# Reshaping a nanobody against an archaeal DUF3795 protein

A proline in a loop, next to a helical surface rich in charged side chains, marks this site on a DUF3795 domain-containing protein from a Candidatus Bathyarchaeota archaeon. Every structure and binding effect here, however plausible, is computed rather than measured.

The target: MADMDHSLLAPCGILCTLCVAYQGYTMKGTQRKHKCTGCRDYNKNCAFLKRDCEKLKENLVDYCIECIDFPCENLMRIDKRYREKYETSLIENLCEIQKIGATQFIEKQLERYKCPNCRETICMHTVKCYNCGYQLQS

The starting nanobody: QVQLVETGGGLVQPGGSLKLSCAASGSVSSIIYMGWYRQAPGKQRELVATMTKRGNYYSEDSVKGRFTISRDNAKNTVYLQMNSLKPEDTAVYYCNALVQLGGPDWYWGQGTQVTVSS

The two are predicted to dock like this:
């Protein structure tokens, strides 16, 4: 409730609690032996921008929108993929975080992805609730 | 507020070239990037290319090598040089901008028709 973990709001604007790897699964639905612990934690499974970006590796910026090169070519490429596959714009998320702050952004994201059956969090990548098995139609 | 005005569309034969221009006015300092989308009849609007003031850019694979996005920062204008045009490039081409004025807003031009036909 008031005890939100802002460390799960990734530098790219994705809330990691919505991510399939954080929830402990693969895109094919198999359970991972080791869950992702979030992008800001050192975790190979969820560090694609961090792997390719020295500023993120060195913690020189908290969010990509703070970078002088924002939006960089890598971010624009990933943003296009997310807009097409997951109805989410990383660049728009970053702009919204800047406008309303991390706390209110996280609240909006959790409400958007609230499972209608059990009220837990639906995975943004698979649109499935792993708590109760609810599946949104594509 | 941002206004976008496209020019440069027209009819051209396959293999020909066109150069589109889009001039931005208004709150131009708040523009995150500008670019080009296109929409063919019966199709969804698709991204063609985008560019920031610093020169970071993205272009769709289907147009790489044929289309070049560029900009003139002094005029707040982006260009799309379209070479080796094919009939499948026929579409309405829209300039767009993503603008940060306290939150993200998308602005669109009126569109310019590009027709590639023999």
């Amino acid at each position: 409730m008031a005890d939100m973990d802002h460390s799960l709001l990734a530098p790219c604007g994705i809330l990691c609690t919505l991510c399939v790897a954080y929830q402990g699964y693969t895109m094919k639905g198999t359970q991972r032996k080791h869950k992702c612990t979030g992008c800001r934690d050192y975790n190979k499974n969820c560090a694609f921008l961090k792997r390719d970006c020295e500023k993120l590796k060195e913690n020189l910026v908290d969010y990509c929108i703070e970078c002088i090169d924002f939006p960089c070519e890598n971010l624009m490429r990933i943003d296009k993929r997310y807009r097409e596959k997951y109805e989410t714009s990383l660049i728009e998320n970053l702009c919204e975080i800047q406008k309303i702050g991390a706390t209110q952004f996280i609240e909006k994201q959790l409400e958007r992805y609230k499972c209608p059956n059990c009220r837990e969090t639906i995975c943004m990548h698979t649109v499935k609730c792993y708590n109760c098995g609810y599946q949104l139609q594509s | 507020q941002v206004q976008l005005v496209e020019t440069g569309g027209g009819l051209v034969q396959p293999g020909g070239s066109l150069k589109l221009s889009c001039a931005a006015s208004g709150s131009v300092s708040s523009i995150i990037y500008m670019g080009w989308y296109r929409q063919a009849p019966g199709k969804q609007r698709e991204l063609v290319a985008t560019m920031t003031k610093r020169g970071n850019y993205y272009s769709e694979d289907s147009v790489k090598g044929r289309f070049t996005i560029s900009r003139d920062n002094a005029k707040n204008t982006v260009y799309l040089q379209m070479n080796s045009l094919k009939p499948e490039d026929t579409a309405v081409y829209y300039c767009n901008a993503l603008v940060q004025l306290g939150g993200p807003d998308w602005y669109w031009g009126q569109g310019t028709q590009v027709t590639v036909s023999s």

Numbering runs sequentially along each chain, without an antibody scheme. The nanobody's CDR2 lies by the target's loop around P71 and the helix that follows, while CDR3 reaches the helix carrying E92 and C95. Each variant is made from the best design so far, the reference, and compared with it.

1. What does G103S/P104L do to CDR3? The binder's G103 only grazes the target's K99, while P104 rests on E92 and C95. Computed binding goes down sharply, and no reliable pose emerges. Glycine and proline may shape this loop, but their roles cannot be separated here.

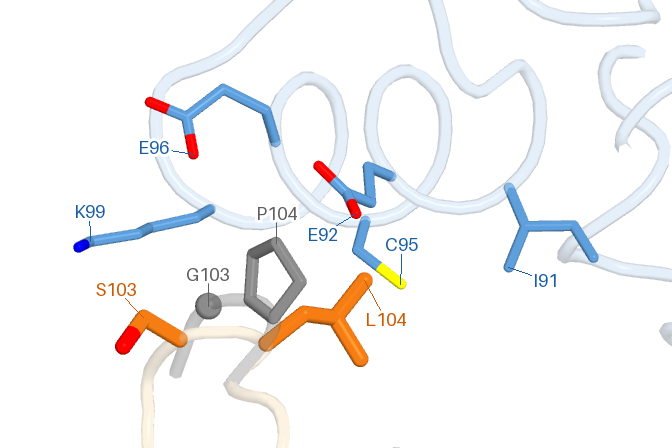
G103S/P104L laid onto the reference pose near target E92, C95 and K99, with old side chains gray, new ones orange and target residues blue. Here and below, any dashes link polar atoms that lie close in one sampled model; the description keeps to bonds found in a majority of the models.

2. How does T50Q fare in CDR2? The binder's T50 makes only glancing contact with the target's M76. The replacement is computed to be favorable and becomes the reference. Q50 hydrogen-bonds to the target's R83, probably because its longer side chain brings an amide within reach. The binder's N56 and Y58 also gain hydrogen bonds, to D69 and K80 respectively.

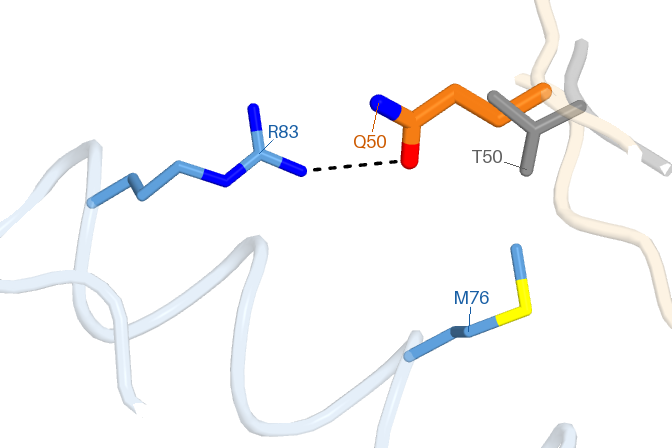
T50Q with target M76 and R83.

3. What happens with Y57I? The binder's Y57 uses its backbone to hydrogen-bond to the target's E73. This variant is expected to be a weaker binder. The backbone bond survives and neighboring Y58 gains contact with the target's M76, but the binder's Q50 loses its bond to R83 and W106 its packing on E92. The tyrosine may help position other residues.

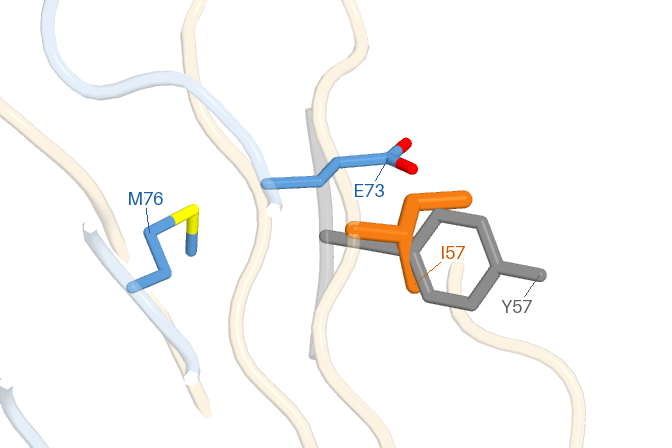
Y57I with target E73 and M76.

4. What comes of R54S/G102I? In CDR2, R54 lies against the target's I68 and forms a salt bridge with D69; in CDR3, the backbone of G102 hydrogen-bonds to K99. The pair is predicted to be very harmful, leaving the binder's placement uncertain. Serine cannot form that salt bridge, and isoleucine restricts the backbone, so either could be responsible.

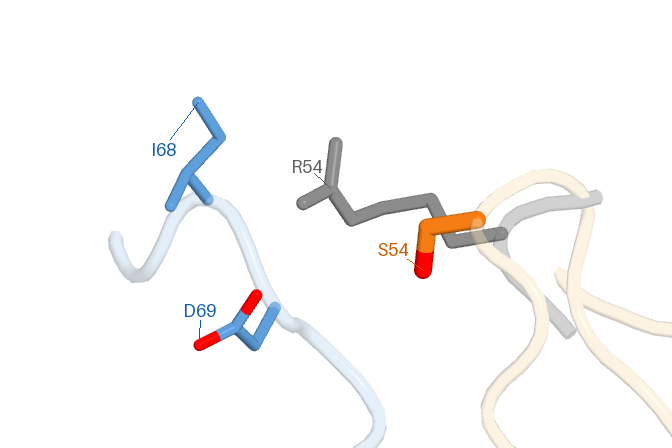
R54S with target I68 and D69.

5. How do the aromatic rings of Q100Y/P104F suit CDR3? The binder's Q100 packs against the target's C95 and hydrogen-bonds to its backbone, while P104 touches E92 and C95. The combination is computed to be strongly unfavorable, with no dependable complex. One or both rings may be too bulky so close to the helix.

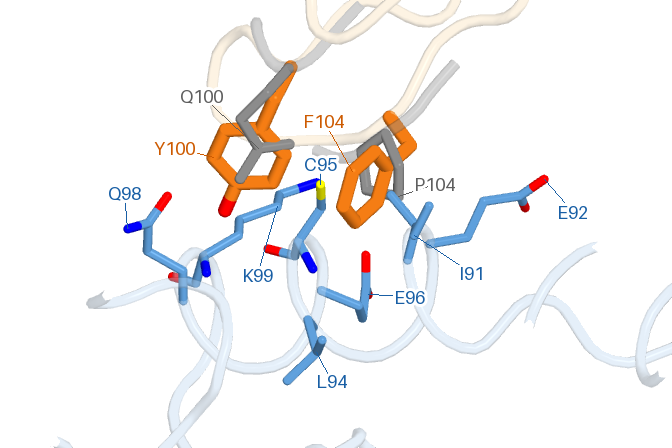
Q100Y/P104F laid onto the reference pose near target E92, C95 and Q98.

6. What is the effect of Y58D? This CDR2 tyrosine lies along the target's R77 and K80 and hydrogen-bonds to K80. Computed binding falls steeply, and the pose becomes unreliable. Although aspartate complements their positive charge, it probably cannot replace the broad ring against their long hydrocarbon stems.

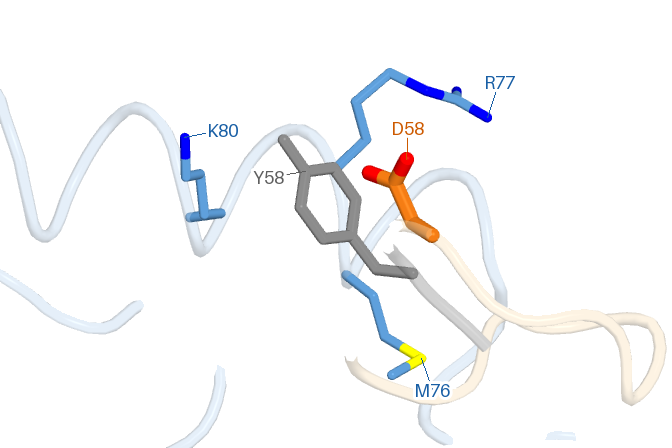
Y58D laid onto the reference pose near target M76, R77 and K80.

7. What about T52V, which exchanges a hydroxyl for a methyl? In CDR2, T52 nestles against the target's P71 and M76. The variant is expected to be a far weaker binder and has no convincing pose. Those nonpolar partners should suit valine, so the contacts do not explain this. The hydroxyl may support the binder's own loop.

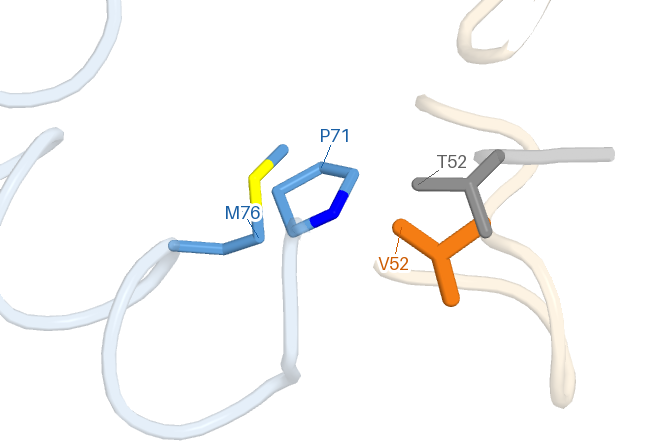
T52V with target P71 and M76.

8. How does Y57W compare with the tyrosine? Again, the binder's Y57 contributes a backbone hydrogen bond to the target's E73. Tryptophan is predicted to be very harmful. That bond remains, the binder's I32 gains contact with I91, and its E60 moves away from the like-charged E84. However, Q50 and Y58 lose their hydrogen bonds to the target's R83 and K80. As with isoleucine, a different shape seems to unsettle the neighbors.

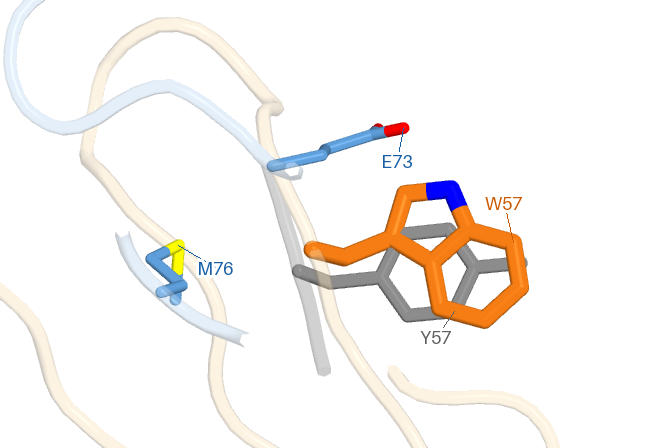
Y57W with target E73 and M76.

9. Where does Q50T/P104L lead? The binder's Q50, which bonds to the target's R83, returns to threonine, and leucine replaces the proline touching E92 and C95. Computed binding drops a long way, with no trustworthy pose. The reversal undoes an earlier gain, though leucine may add a cost of its own.

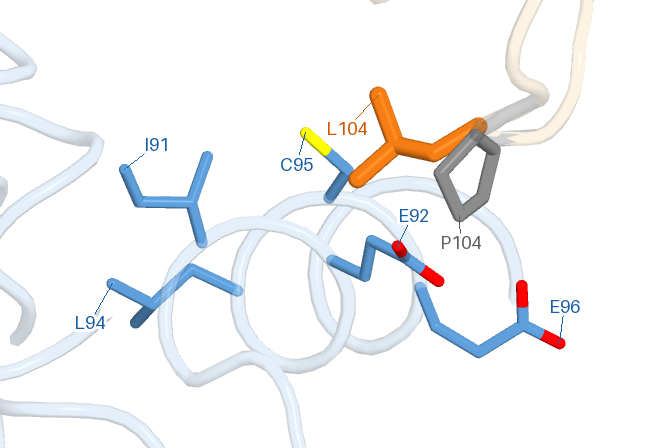
P104L laid onto the reference pose near target I91, E92, C95 and E96.

10. What does P104L/W106H change? The binder's P104 sits on the target's E92 and C95, while W106, also in CDR3, packs against R83 and E92 and hydrogen-bonds to E92. The pair is computed to be unfavorable. L104 keeps the proline's partners, but H106 retains only the hydrogen bond, and the binder's L98 loses contact with I91. CDR3 may sit less snugly, through either replacement.

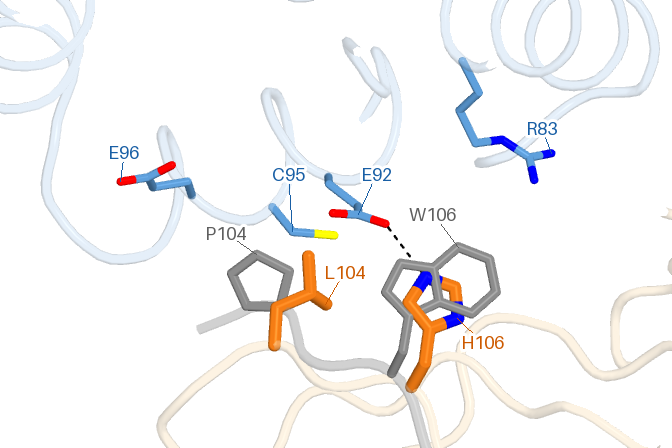
P104L/W106H with target R83, E92, C95 and E96.

11. How does the chemically conservative R54K/Q100N perform? The binder's R54 touches the target's I68 and pairs with D69, while Q100 packs on C95 and bonds to its backbone. Computed binding goes up, making this the reference. K54 gives up the salt bridge and hydrogen-bonds to the backbone of I68. N100 stays against C95 but now bonds to Q98, and the binder's I32 gains contact with I91. The shorter amide may fit the helix better, but neither replacement can be credited alone.

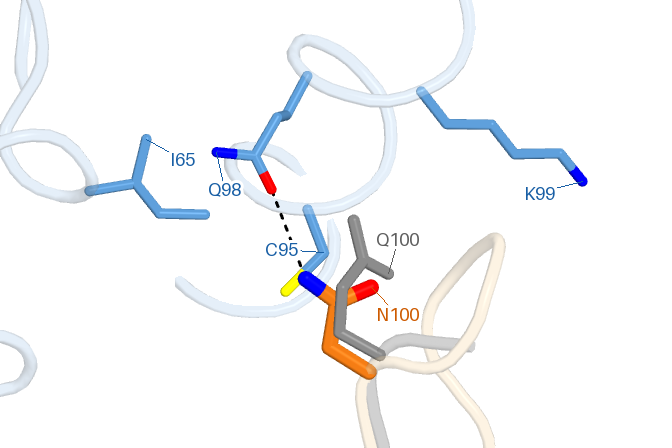
Q100N with target I65, C95, Q98 and K99.

12. What does P104A do on its own? The binder's proline rests on the target's E92 and C95. The replacement is predicted to be harmless but no real help, so P104 stays. Alanine keeps both contacts, although the binder's W106 stops packing on E92. A small side chain appears sufficient, even without the ring.

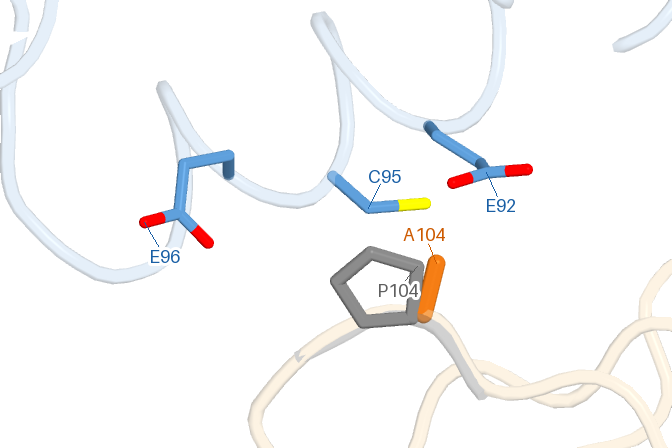
P104A with target E92, C95 and E96.

13. What follows from W106N? The binder's tryptophan lies against the target's R83 and E92 and hydrogen-bonds to E92. This variant is expected to be a stronger binder and becomes the reference. N106 keeps the hydrogen bond while giving up the packing, and the binder's L98 now touches E92. A compact donor may let the loop settle closer. Histidine also kept the bond, but its pairing with P104L prevents a direct comparison.

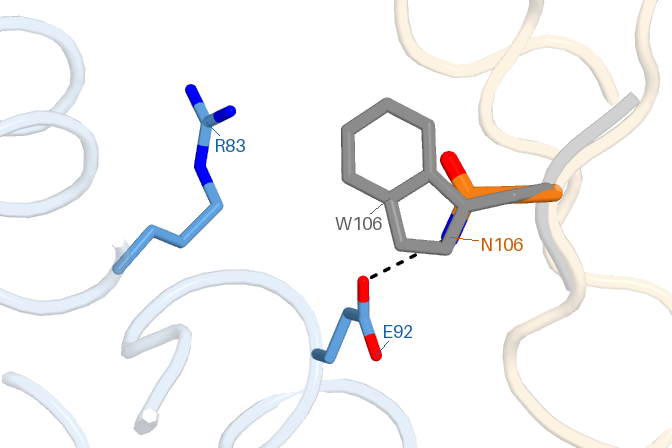
W106N with target R83 and E92.

14. How does CDR1 respond to I32Y/Y33R? The binder's I32 packs against the target's F70 and P71, and Y33 against I91. The pair is computed to be highly unfavorable, and the pose is left in doubt. Added bulk at 32, a charge facing a nonpolar patch at 33, or both could be the cause.

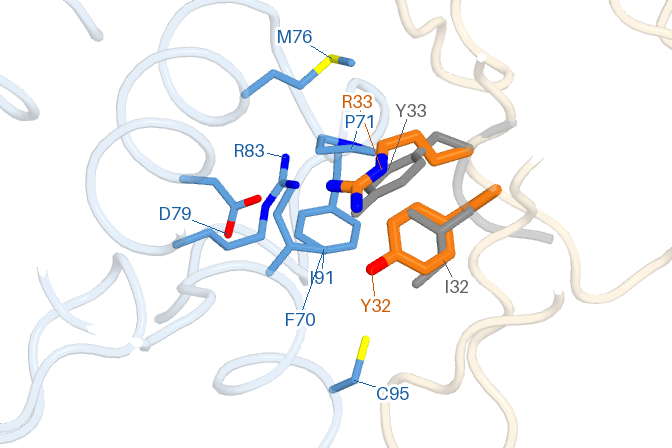
I32Y/Y33R laid onto the reference pose near target F70, P71 and I91.

15. What does N100I mean for the interface? The binder's N100 touches the target's C95 and hydrogen-bonds to Q98. Isoleucine is predicted to be very harmful, yielding no credible pose. Glutamine and asparagine both find hydrogen-bond partners here, which suggests a need that a branched hydrocarbon cannot meet.

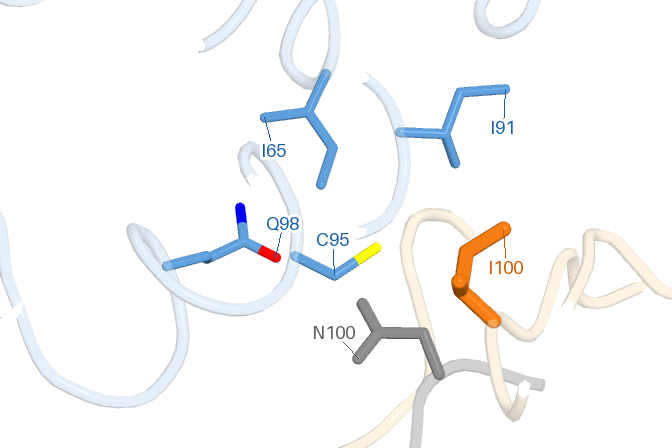
N100I with target I65, I91, C95 and Q98.

16. How does G102N/P104L turn out? The backbone of the binder's G102 bonds to the target's K99, and P104 contacts E92 and C95. Computed binding goes down heavily, with no reliable placement. The loop may need glycine's flexibility, but leucine is also suspect: every variant containing it scores below its reference, always alongside another replacement.

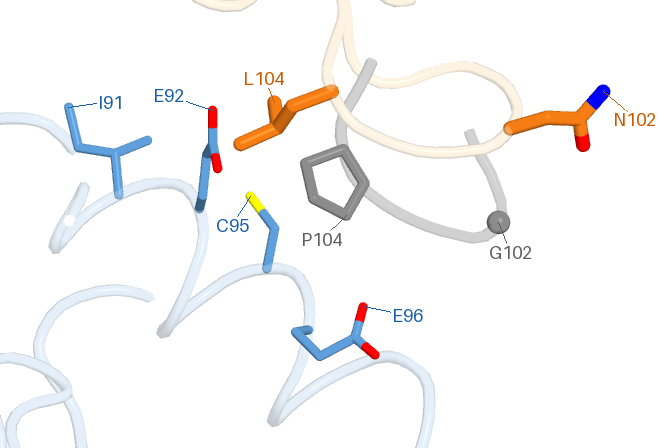
G102N/P104L with target I91, E92, C95 and E96.

17. What does N56H do in CDR2? The binder's N56 hydrogen-bonds to the target's backbone at D69 and P71 and touches E73. The replacement is computed to be unfavorable. H56 packs against D69, C72 and E73 and keeps the bond to P71, but loses the one to D69. The extra packing apparently does not make up for the amide's fit to the backbone.

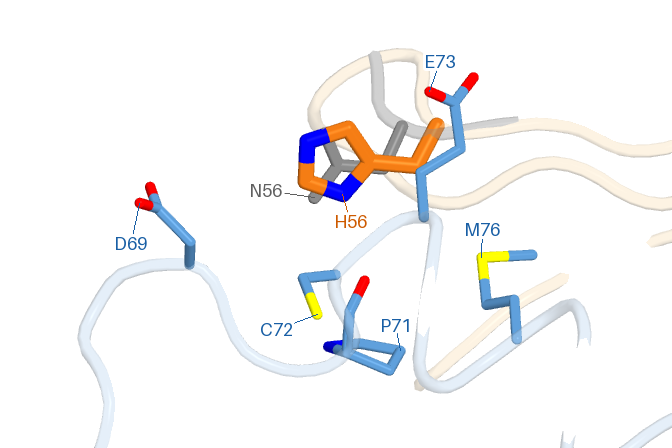
N56H with target D69, P71, C72, E73 and M76.

The best design overall carries T50Q/R54K/Q100N/W106N. It is expected to be a much stronger binder than the start, and its interface is modelled with confidence.

Its sequence: QVQLVETGGGLVQPGGSLKLSCAASGSVSSIIYMGWYRQAPGKQRELVAQMTKKGNYYSEDSVKGRFTISRDNAKNTVYLQMNSLKPEDTAVYYCNALVNLGGPDNYWGQGTQVTVSS

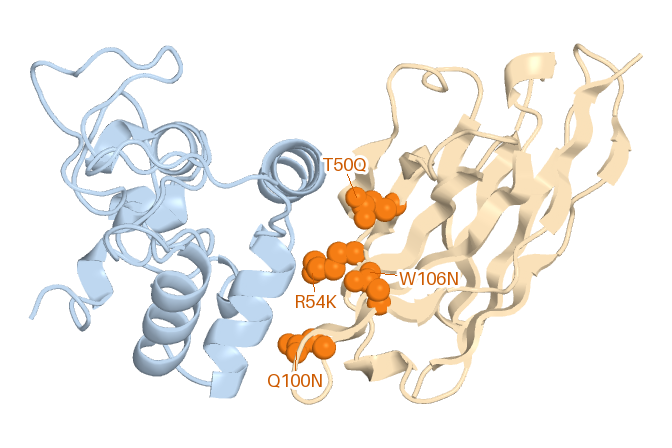
The final complex, with the target pale blue, the binder pale orange and side chains that differ from the start as orange spheres.

For this target, the predictions favor well-placed amides surrounded by snug packing. The binder's Q50 joins framework Y37 in bonding to the target's R83, N56 holds the loop backbone, N100 meets Q98, and N106 meets E92. Around the target's P71, M76 and I91, they favor keeping the binder's I32, Y33, T52 and L98. Y58 supplies a ring along R77 and K80, E60 pairs with K80, and Y57 seems to steady its neighbors. K54 comes with an improved pair, but its own contribution is unknown.

In CDR3, the predictions favor proline or alanine at 104 and, less certainly, the glycines at 102 and 103. They argue against bulky additions to this loop, isoleucine at 100, valine at 52, histidine at 56, isoleucine or tryptophan at 57, and trading the ring at 58 for a short acidic side chain.